Student: How does an antibody grip a surface where greasy side chains lie among charges of both signs? That is the problem posed by this site on a DUF3253 domain-containing protein from Kushneria.

The target is: MSDVSEHAIADTLMALAHRRGRDKSFCPSEAARTLFDESHWREHMADVRQVAADLARQGRLDMLSRGSLLSPDVAHSGPIRLRLC

The starting antibody Fv is: VH: EVQLQESGPSLVKPSQTLSLTCSVTGDSIRYAKWSWIRKFPGNKLEYMGYITDTGYTEYHPSLKSRISITRDTSKNQYYLQLNSVTTEDTATYYCASGILDVWGAGTTVTVSS VL: DIVLTQSPATLSVTPGDSVSLSCRASQSVDKALHWYQQKSHESPRLLIKYASTRASGIPSRFSGSGSGTDFTLSINSVETEDFGMYFCQQDYRGKVTFGGGTKLEIK

Here is the predicted structure of the unmutated complex.
């Protein structure tokens, strides 16, 4: 369960991003539900969001709120979505 | 702290291939995006392209027919090849990472007979 | 391709002046607009990312604003170390272009 590496999270996020293409966004929870069982995936959302922010800092993903770009280095309370750059 | 350093020839003859190396030192960049940028005389910057940690590349459309960006993970290096250079390729070449937040010192390449 | 137009091309000022540099995009780049400083014989230095977020270690006299097509870099009370070239750069949807630059020079 908690053995899932940051690499596995990153690979899952990038696979979801590529599947959706550059014009569609997805929720980070889709990666968590893919990687963790139904009773535990919420507990890993902080790790998933952190890896997503790392990917965004490298210019690999966009982080979005209500369709607008977010800086990965600015704290944001509320739902985010991800999109392939 | 991650550091980038360009190396390669300072002089290349027209029609030859320009080959540059970017050496990466310091802490590992996870999920990295490695870019090449050049600055022409007259202070014009041009983004040339990138390679990712998985080997995916994208190139500037005007360079696509003659550019190649590759990497060697065992040496922690990535490379630029630009074929069939002309004097118009004379520039300072930089490697950079991420959203271009970390840059190498740059290396000046002159293309001349 | 998204063209970034910077104005003015050259800005001559006295230390202590406050200045604004403009970057206009040919189409919306949302907040995917970043600002760089490049002094003579140095590599570019990231100042502002995502239109308004100061990069680590950048003095508070630098600030950025804008979204969409019109962006501004402001320098409150220019210091002697601030003279040099300033570039905007966009990476909206992964396509990277740079502006032509503004030279900030001493009057």
């Amino acid at each position: 369960m908690s053995d899932v590496s940051e690499h596995a999270i990153a690979d899952t996020l990038m696979a979801l991003a590529h599947r959706r293409g550059r014009d569609k966004s997805f929720c980070p929870s889709e990666a968590a539900r893919t990687l963790f069982d139904e009773s535990h995936w919420r507990e890993h959302m902080a790790d998933v969001r952190q890896v997503a922010a790392d990917l965004a800092r490298q210019g690999r993903l966009d982080m979005l709120s209500r369709g607008s770009l977010l800086s990965p280095d600015v704290a944001h309370s509320g739902p985010i979505r991800l999109r392939l750059c | 702290e991650v550091q980038l350093q360009e190396s390669g020839p300072s002089l290349v003859k027209p029609s030859q291939t320009l080959s540059l190396t970017c050496s990466v030192t310091g802490d590992s960049i996870r999920y990295a995006k490695w870019s090449w940028i050049r600055k022409f005389p007259g202070n014009k910057l041009e983004y040339m392209g990138y390679i990712t940690d998985t080997g995916y590349t994208e190139y500037h459309p005007s360079l696509k027919s003659r550019i190649s960006i590759t990497r060697d993970t065992s040496k922690n290096q990535y490379y630029l090849q630009l074929n069939s250079v002309t004097t118009e390729d004379t520039a300072t070449y930089y490697c950079a990472s991420g959203i271009l937040d970390v840059w190498g010192a740059g290396t000046t390449v002159t293309v001349s007979s | 391709d998204i063209v970034l137009t910077q104005s003015p091309a050259t800005l001559s000022v006295t230390p202590g002046d406050s200045v604004s540099l403009s970057c206009r995009a040919s189409q919306s780049v949302d907040k995917a607009l970043h600002w760089y400083q490049q002094k003579s014989h140095e590599s570019p230095r990231l100042l502002i990312k995502y239109a308004s977020t100061r990069a680590s270690g950048i003095p508070s006299r630098f600030s950025g604003s804008g979204s969409g097509t019109d962006f501004t870099l402001s320098i409150n009370s220019v210091e002697t170390e601030d003279f040099g070239m300033y570039f905007c750069q966009q990476d909206y949807r992964g396509k990277v272009t740079f502006g032509g630059g503004t030279k900030l020079e001493i009057k």

Tutor: It has to cover nonpolar surface without leaving buried polar groups unpartnered. All structures and outcomes here are model predictions, untested by experiment. Numbering runs sequentially along each chain, not by an antibody scheme.

At the start, the heavy chain meets the target's helices and the loop holding R60, while the light chain lies along target L69 to D73. Heavy E58 and light R93 pair with target R22 and D23.

Student: Does heavy Y31N cost us anything in binding?

Tutor: Yes, predicted binding drops. In CDR-H1, the tyrosine lies against target A10, V51, D54 and L55 and hydrogen-bonds to the backbone of E6. Asparagine keeps only the L55 contact and a backbone hydrogen bond to target R60. It seems too small and polar to cover this helical patch.

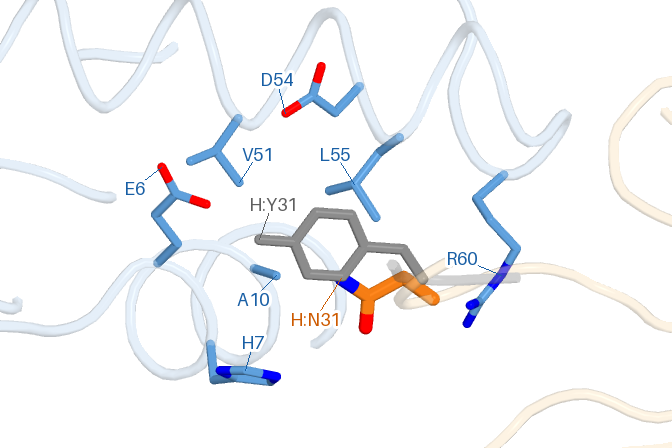
Heavy Y31N near target A10, V51, D54 and L55, with the old side chain gray, the new one orange and target residues blue. Here and below, any dashes link polar atoms that lie close in one sampled model; some don't hold up in repeat predictions, and the text doesn't count them.

Student: Heavy T52Y with light R93G: keep or toss?

Tutor: Toss; predicted binding is far worse, and no reliable pose emerges. Heavy T52 rests against target R60, and light R93 forms a salt bridge with target D23. Glycine cannot make that bridge, a plausible cost, but the two changes aren't separated.

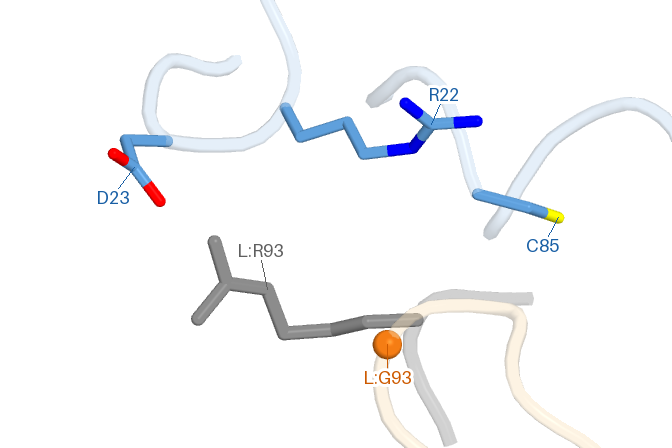
Light R93G, laid onto the earlier pose, beside target R22, D23 and C85.

Student: Does heavy T52Y with light A32G and T53E reduce binding?

Tutor: Yes, sharply in the prediction, leaving the pose uncertain. Light A32 only grazes target L69, and light T53 grazes target S71 and V74. Such faint contacts explain little, and recurring in two poor combinations doesn't prove heavy T52Y responsible.

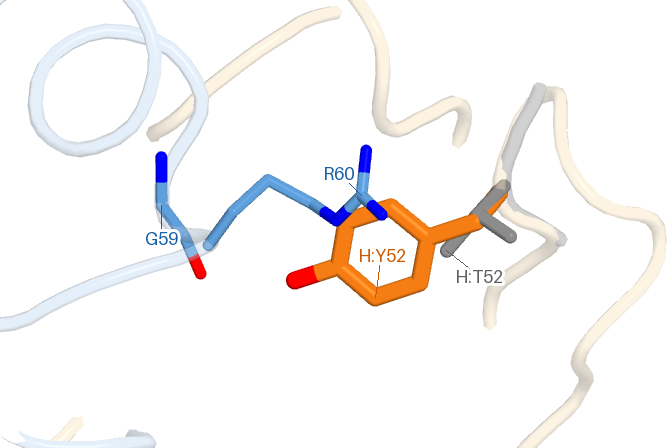
Heavy T52Y, laid onto the earlier pose, beside target G59 and R60.

Student: Is heavy I99H an improvement or a regression over the running best?

Tutor: A large predicted regression, without a dependable pose. This CDR-H3 isoleucine just brushes target A56 through G59. A polar ring may suit the spot or the loop's shape less well, though the contacts don't settle why.

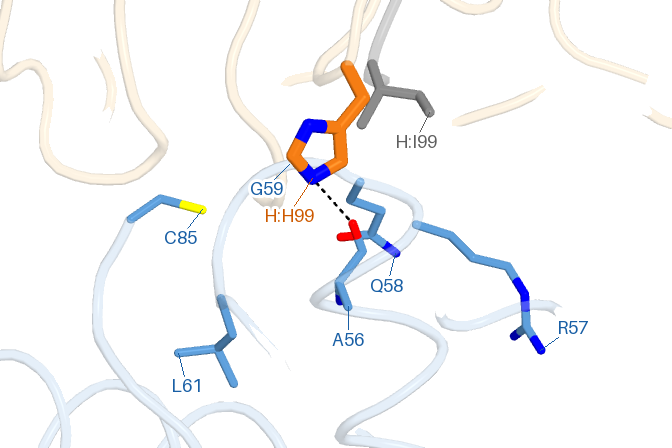
Heavy I99H beside target A56, R57, Q58 and G59.

Student: Are heavy W34L and T52Y with light Y92H likely to make the binder stickier?

Tutor: Yes, it is predicted to be stickier, and this becomes the running best. In CDR-H2, tyrosine keeps threonine's contact with target R60 and also reaches M14. An aromatic ring suits both methionine and arginine's flat charged group. Heavy 34 and light 92 have no consistent target contact before or after.

Heavy Y31 gains packing against target R60 but loses its hydrogen bond to E6, and heavy I29 leaves target Q58. Since T52Y fares badly in other company, credit belongs to the combination.

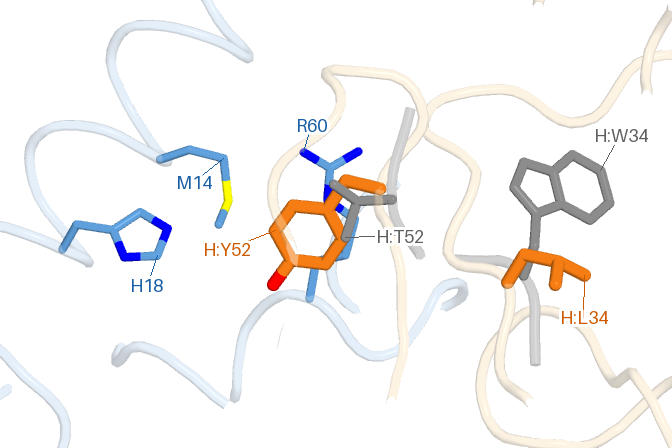
Heavy T52Y and W34L, with target M14, H18 and R60.

Student: Does light D91Q cost us anything?

Tutor: No, it gains predicted binding and joins the running best. The CDR-L3 aspartate has no stable target contact, and glutamine only skims target C85. Light R93 is no longer close to the like-charged target R83, while light D30 loses its hydrogen bond to the target's L69 backbone. Easing repulsion may help, but the contacts give no clear cause.

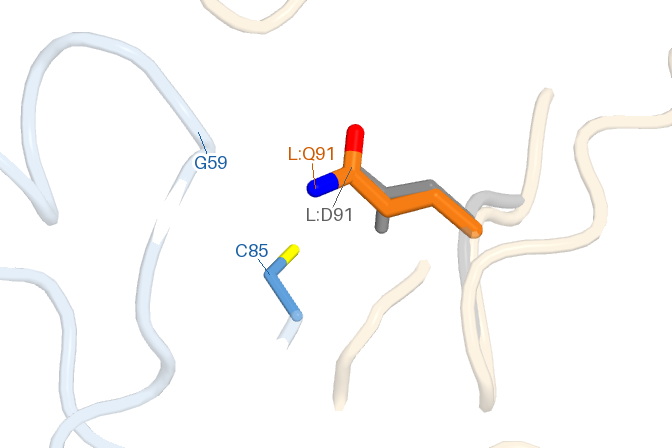
Light D91Q near target G59 and C85.

Student: Heavy Y31K and I99V with light G94S: keep or toss?

Tutor: Toss; the prediction is far worse, with no trustworthy pose. Lysine puts a flexible, charged chain where the ring covers target A10, V51 and L55, probably a poor match. Heavy I99 has only faint contacts, as does light G94 with target R22 and C85, but either change could contribute.

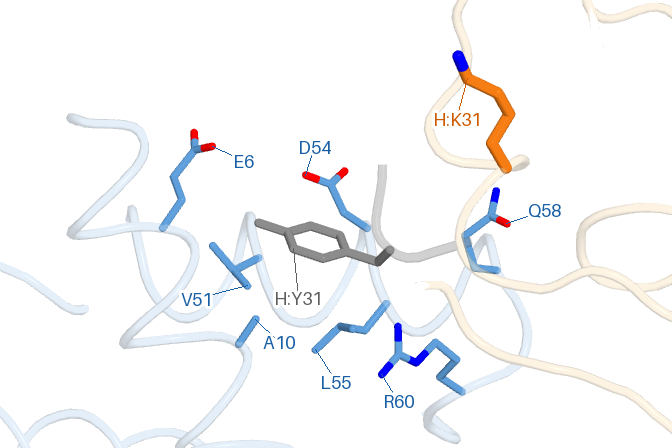
Heavy Y31K, laid onto the earlier pose, among target A10, V51, D54 and L55.

Student: Does heavy A32L and D53N with light K31N reduce binding?

Tutor: Yes, predicted binding falls steeply and the pose is unresolved. Asparagine lacks the charge behind heavy D53's salt bridge to target R60. Leucine adds bulk where heavy A32 skims target Q58 and R60, and light K31 gives up the long chain resting on target L69. Any of these could matter.

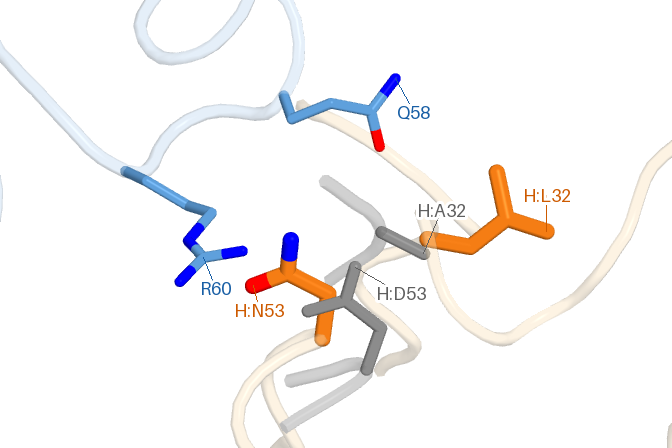
Heavy D53N and A32L, laid onto the earlier pose, beside target Q58 and R60.

Student: Is heavy Y52L with light Y50G an improvement or a regression?

Tutor: A major predicted regression, with no convincing pose. Two rings go at once: heavy Y52 from target M14 and R60, and light Y50, in CDR-L2, from target L69, S71 and P72. Leucine lacks a flat face and glycine lacks a side chain, so packing probably suffers, in unknown shares.

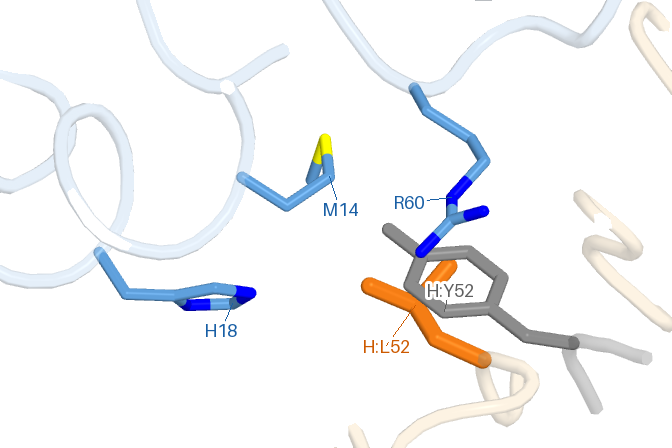
Heavy Y52L beside target M14, H18 and R60.

Student: Is heavy D53Q with light D30T likely to make it stickier?

Tutor: No, it is expected to be much less sticky, and the pose is in doubt. Light D30 now only brushes target G67 to L69, whereas heavy D53 pairs with target R60. Glutamine can hydrogen-bond but is neutral, so the lost salt bridge is the likelier cause, though it isn't isolated.

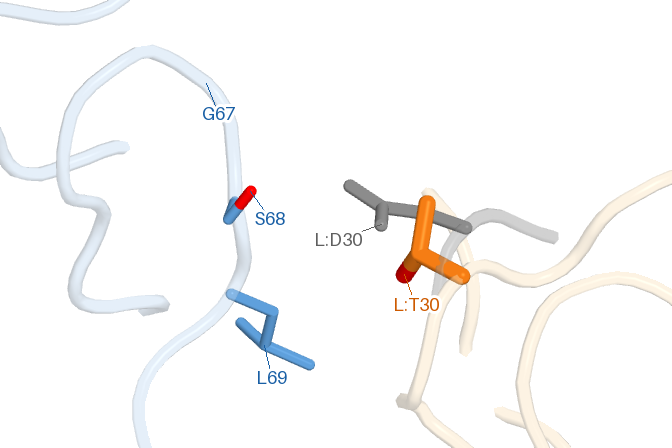
Light D30T beside target G67, S68 and L69.

Student: Do heavy K33Y and D53Q with light A32L cost us anything?

Tutor: Yes, much predicted binding is lost, along with any reliable pose. Heavy K33 hydrogen-bonds to the target's G59 backbone and lies against R60, an arrangement a rigid ring may not reproduce. The heavy D53 salt bridge goes again, and light 32 grows bulkier beside target L69. The effects can't be untangled.

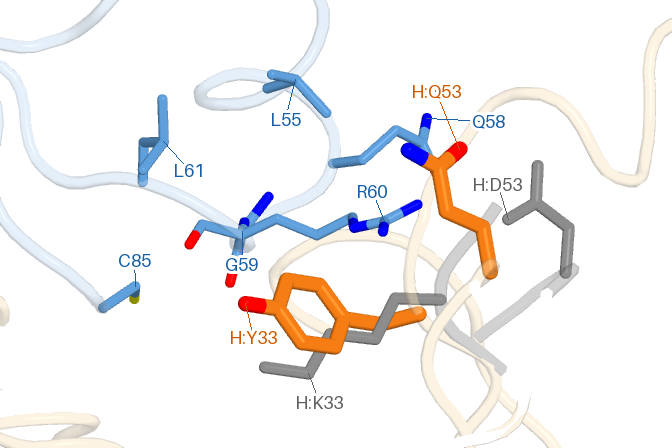
Heavy K33Y and D53Q, laid onto the earlier pose, near target Q58, G59 and R60.

Student: Heavy Y52G: keep or toss?

Tutor: Toss; predicted binding is much worse, and no clear pose remains. This lone change removes the ring covering target M14 and R60, which suggests the running best depends on that packing. Glycine may also loosen the loop that carries heavy D53.

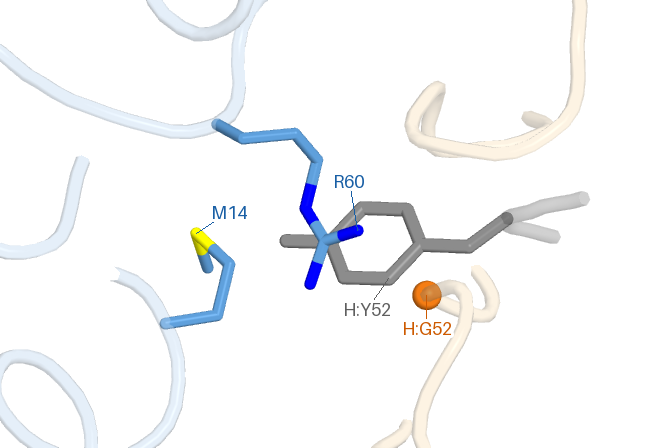
Heavy Y52G beside target M14 and R60.

Student: Does heavy G55D with light T53E reduce binding?

Tutor: No, it increases predicted binding, and both enter the running best. Light 53 goes from resting against target S71 to hydrogen-bonding with it, which suits a carboxylate facing a hydroxyl, although the like-charged target D73 is close. Heavy 55 has no lasting target contact either way.

Light D30 regains its bond to the target's L69 backbone, and light R93 is near target R83 again, so that repulsion seems tolerable. T53E also appears in a poor earlier combination, and neither change earns sole credit.

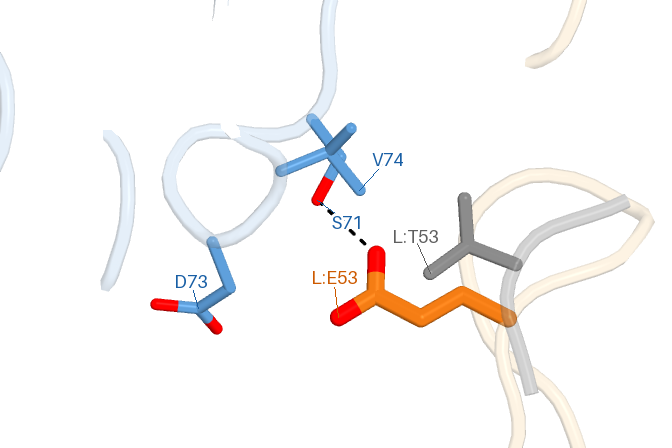
Light T53E beside target S71, D73 and V74.

Student: Is light K95R an improvement or a regression?

Tutor: Neither; it is predicted to perform about on par, so the running best keeps lysine. Both side chains are positive, and neither engages the target consistently from this CDR-L3 position.

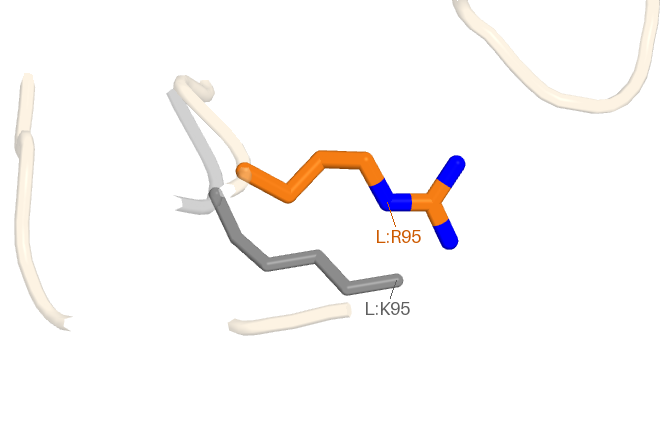
Light K95R, with no target residue close enough to draw.

Student: Are heavy R30H, Y31D and G98V likely to make it stickier?

Tutor: No, far less sticky in the prediction. Heavy R30 has salt bridges to target E6 and D54, and histidine keeps neither. Aspartate at heavy 31 leaves the helical patch and merely grazes target Q58, perhaps repelled by those same acids. Heavy 98 skims target R57 and Q58 before and after.

Heavy K33 also loses its hold on target Q58 to R60. New contacts, from heavy Y52 to the target's G59 backbone and from light R93 to target D62 and R83, apparently don't compensate.

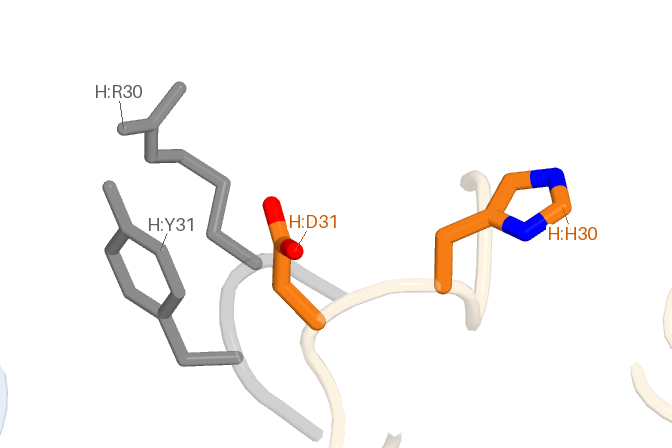
Heavy Y31D and R30H, with the old binder laid onto the new pose and no target residue close enough to draw.

Student: Do heavy A32Q, E58Y and I99H cost us anything?

Tutor: Yes, a great deal of predicted binding. Tyrosine at heavy 58 loses the salt bridge to target R22, glutamine at heavy 32 loses alanine's faint contacts, and heavy K33 loses its backbone hydrogen bond to target Q58. Heavy H99 does settle against target R57, but that seems a poor trade for the polar pairings.

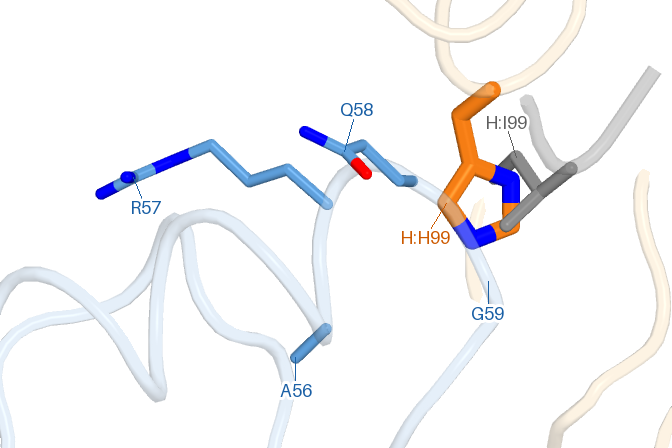
Heavy I99H beside target A56, R57, Q58 and G59.

Student: Heavy Y31L and I99V with light G94R: keep or toss?

Tutor: Toss; predicted binding drops severely, with no credible pose. Leucine is nonpolar but may lack the ring's reach across target A10, V51, D54 and L55. Valine trims a marginal contact, while arginine at light 94 adds bulk and positive charge near target R22. Leucine can't be blamed alone.

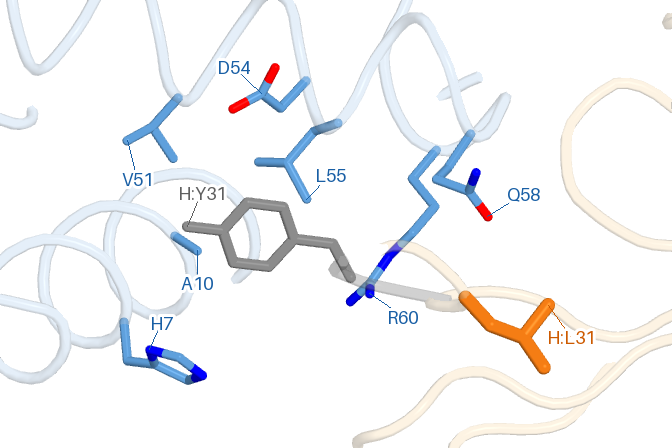
Heavy Y31L, laid onto the earlier pose, among target A10, V51, D54 and L55.

Student: Which design comes out best overall, and what does this target want?

Tutor: The one carrying heavy W34L, T52Y and G55D with light T53E, D91Q and Y92H. It is predicted to bind far better than the start, with a confidently modelled interface.

Its sequence is: VH: EVQLQESGPSLVKPSQTLSLTCSVTGDSIRYAKLSWIRKFPGNKLEYMGYIYDTDYTEYHPSLKSRISITRDTSKNQYYLQLNSVTTEDTATYYCASGILDVWGAGTTVTVSS VL: DIVLTQSPATLSVTPGDSVSLSCRASQSVDKALHWYQQKSHESPRLLIKYASERASGIPSRFSGSGSGTDFTLSINSVETEDFGMYFCQQQHRGKVTFGGGTKLEIK

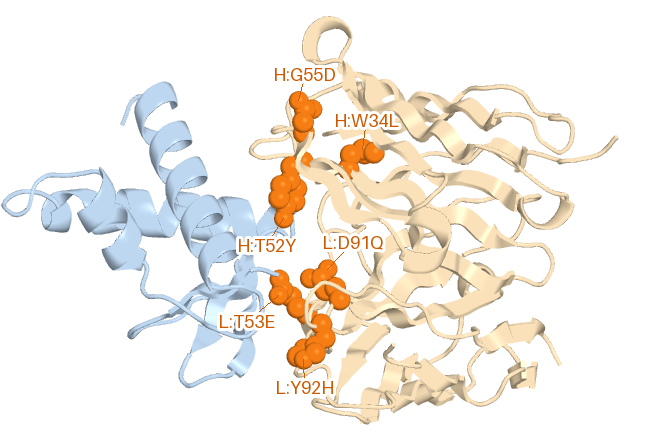
The final complex, with the target pale blue, the binder pale orange and the side chains changed from the start as orange spheres.

Tutor: The predictions favor tyrosine at heavy 31, over target A10, V51, D54 and L55, and at heavy 52, over target M14 and R60. Single changes support both. Light Y50 covers target L69, S71 and P72, with less direct evidence, and heavy Y56 rests on target H18, untested.

Around these rings, they favor complementary charges: heavy R30 with target E6 and D54, heavy D53 with target R60, heavy E58 with target R22, light K49 with target D73, and light R93 with target D23. Heavy K33 holds the target's backbone at Q58 and G59, while light D30 and E53 hydrogen-bond to target L69 and S71. Support for these comes from combined changes or from the modelled structure alone.

They argue against shrinking the tyrosines, neutralizing the salt bridges, or putting histidine at heavy 99. Nearby like charges seem tolerable at light 53 and 93, and positions with little target contact, such as light 91, can still shift predicted binding.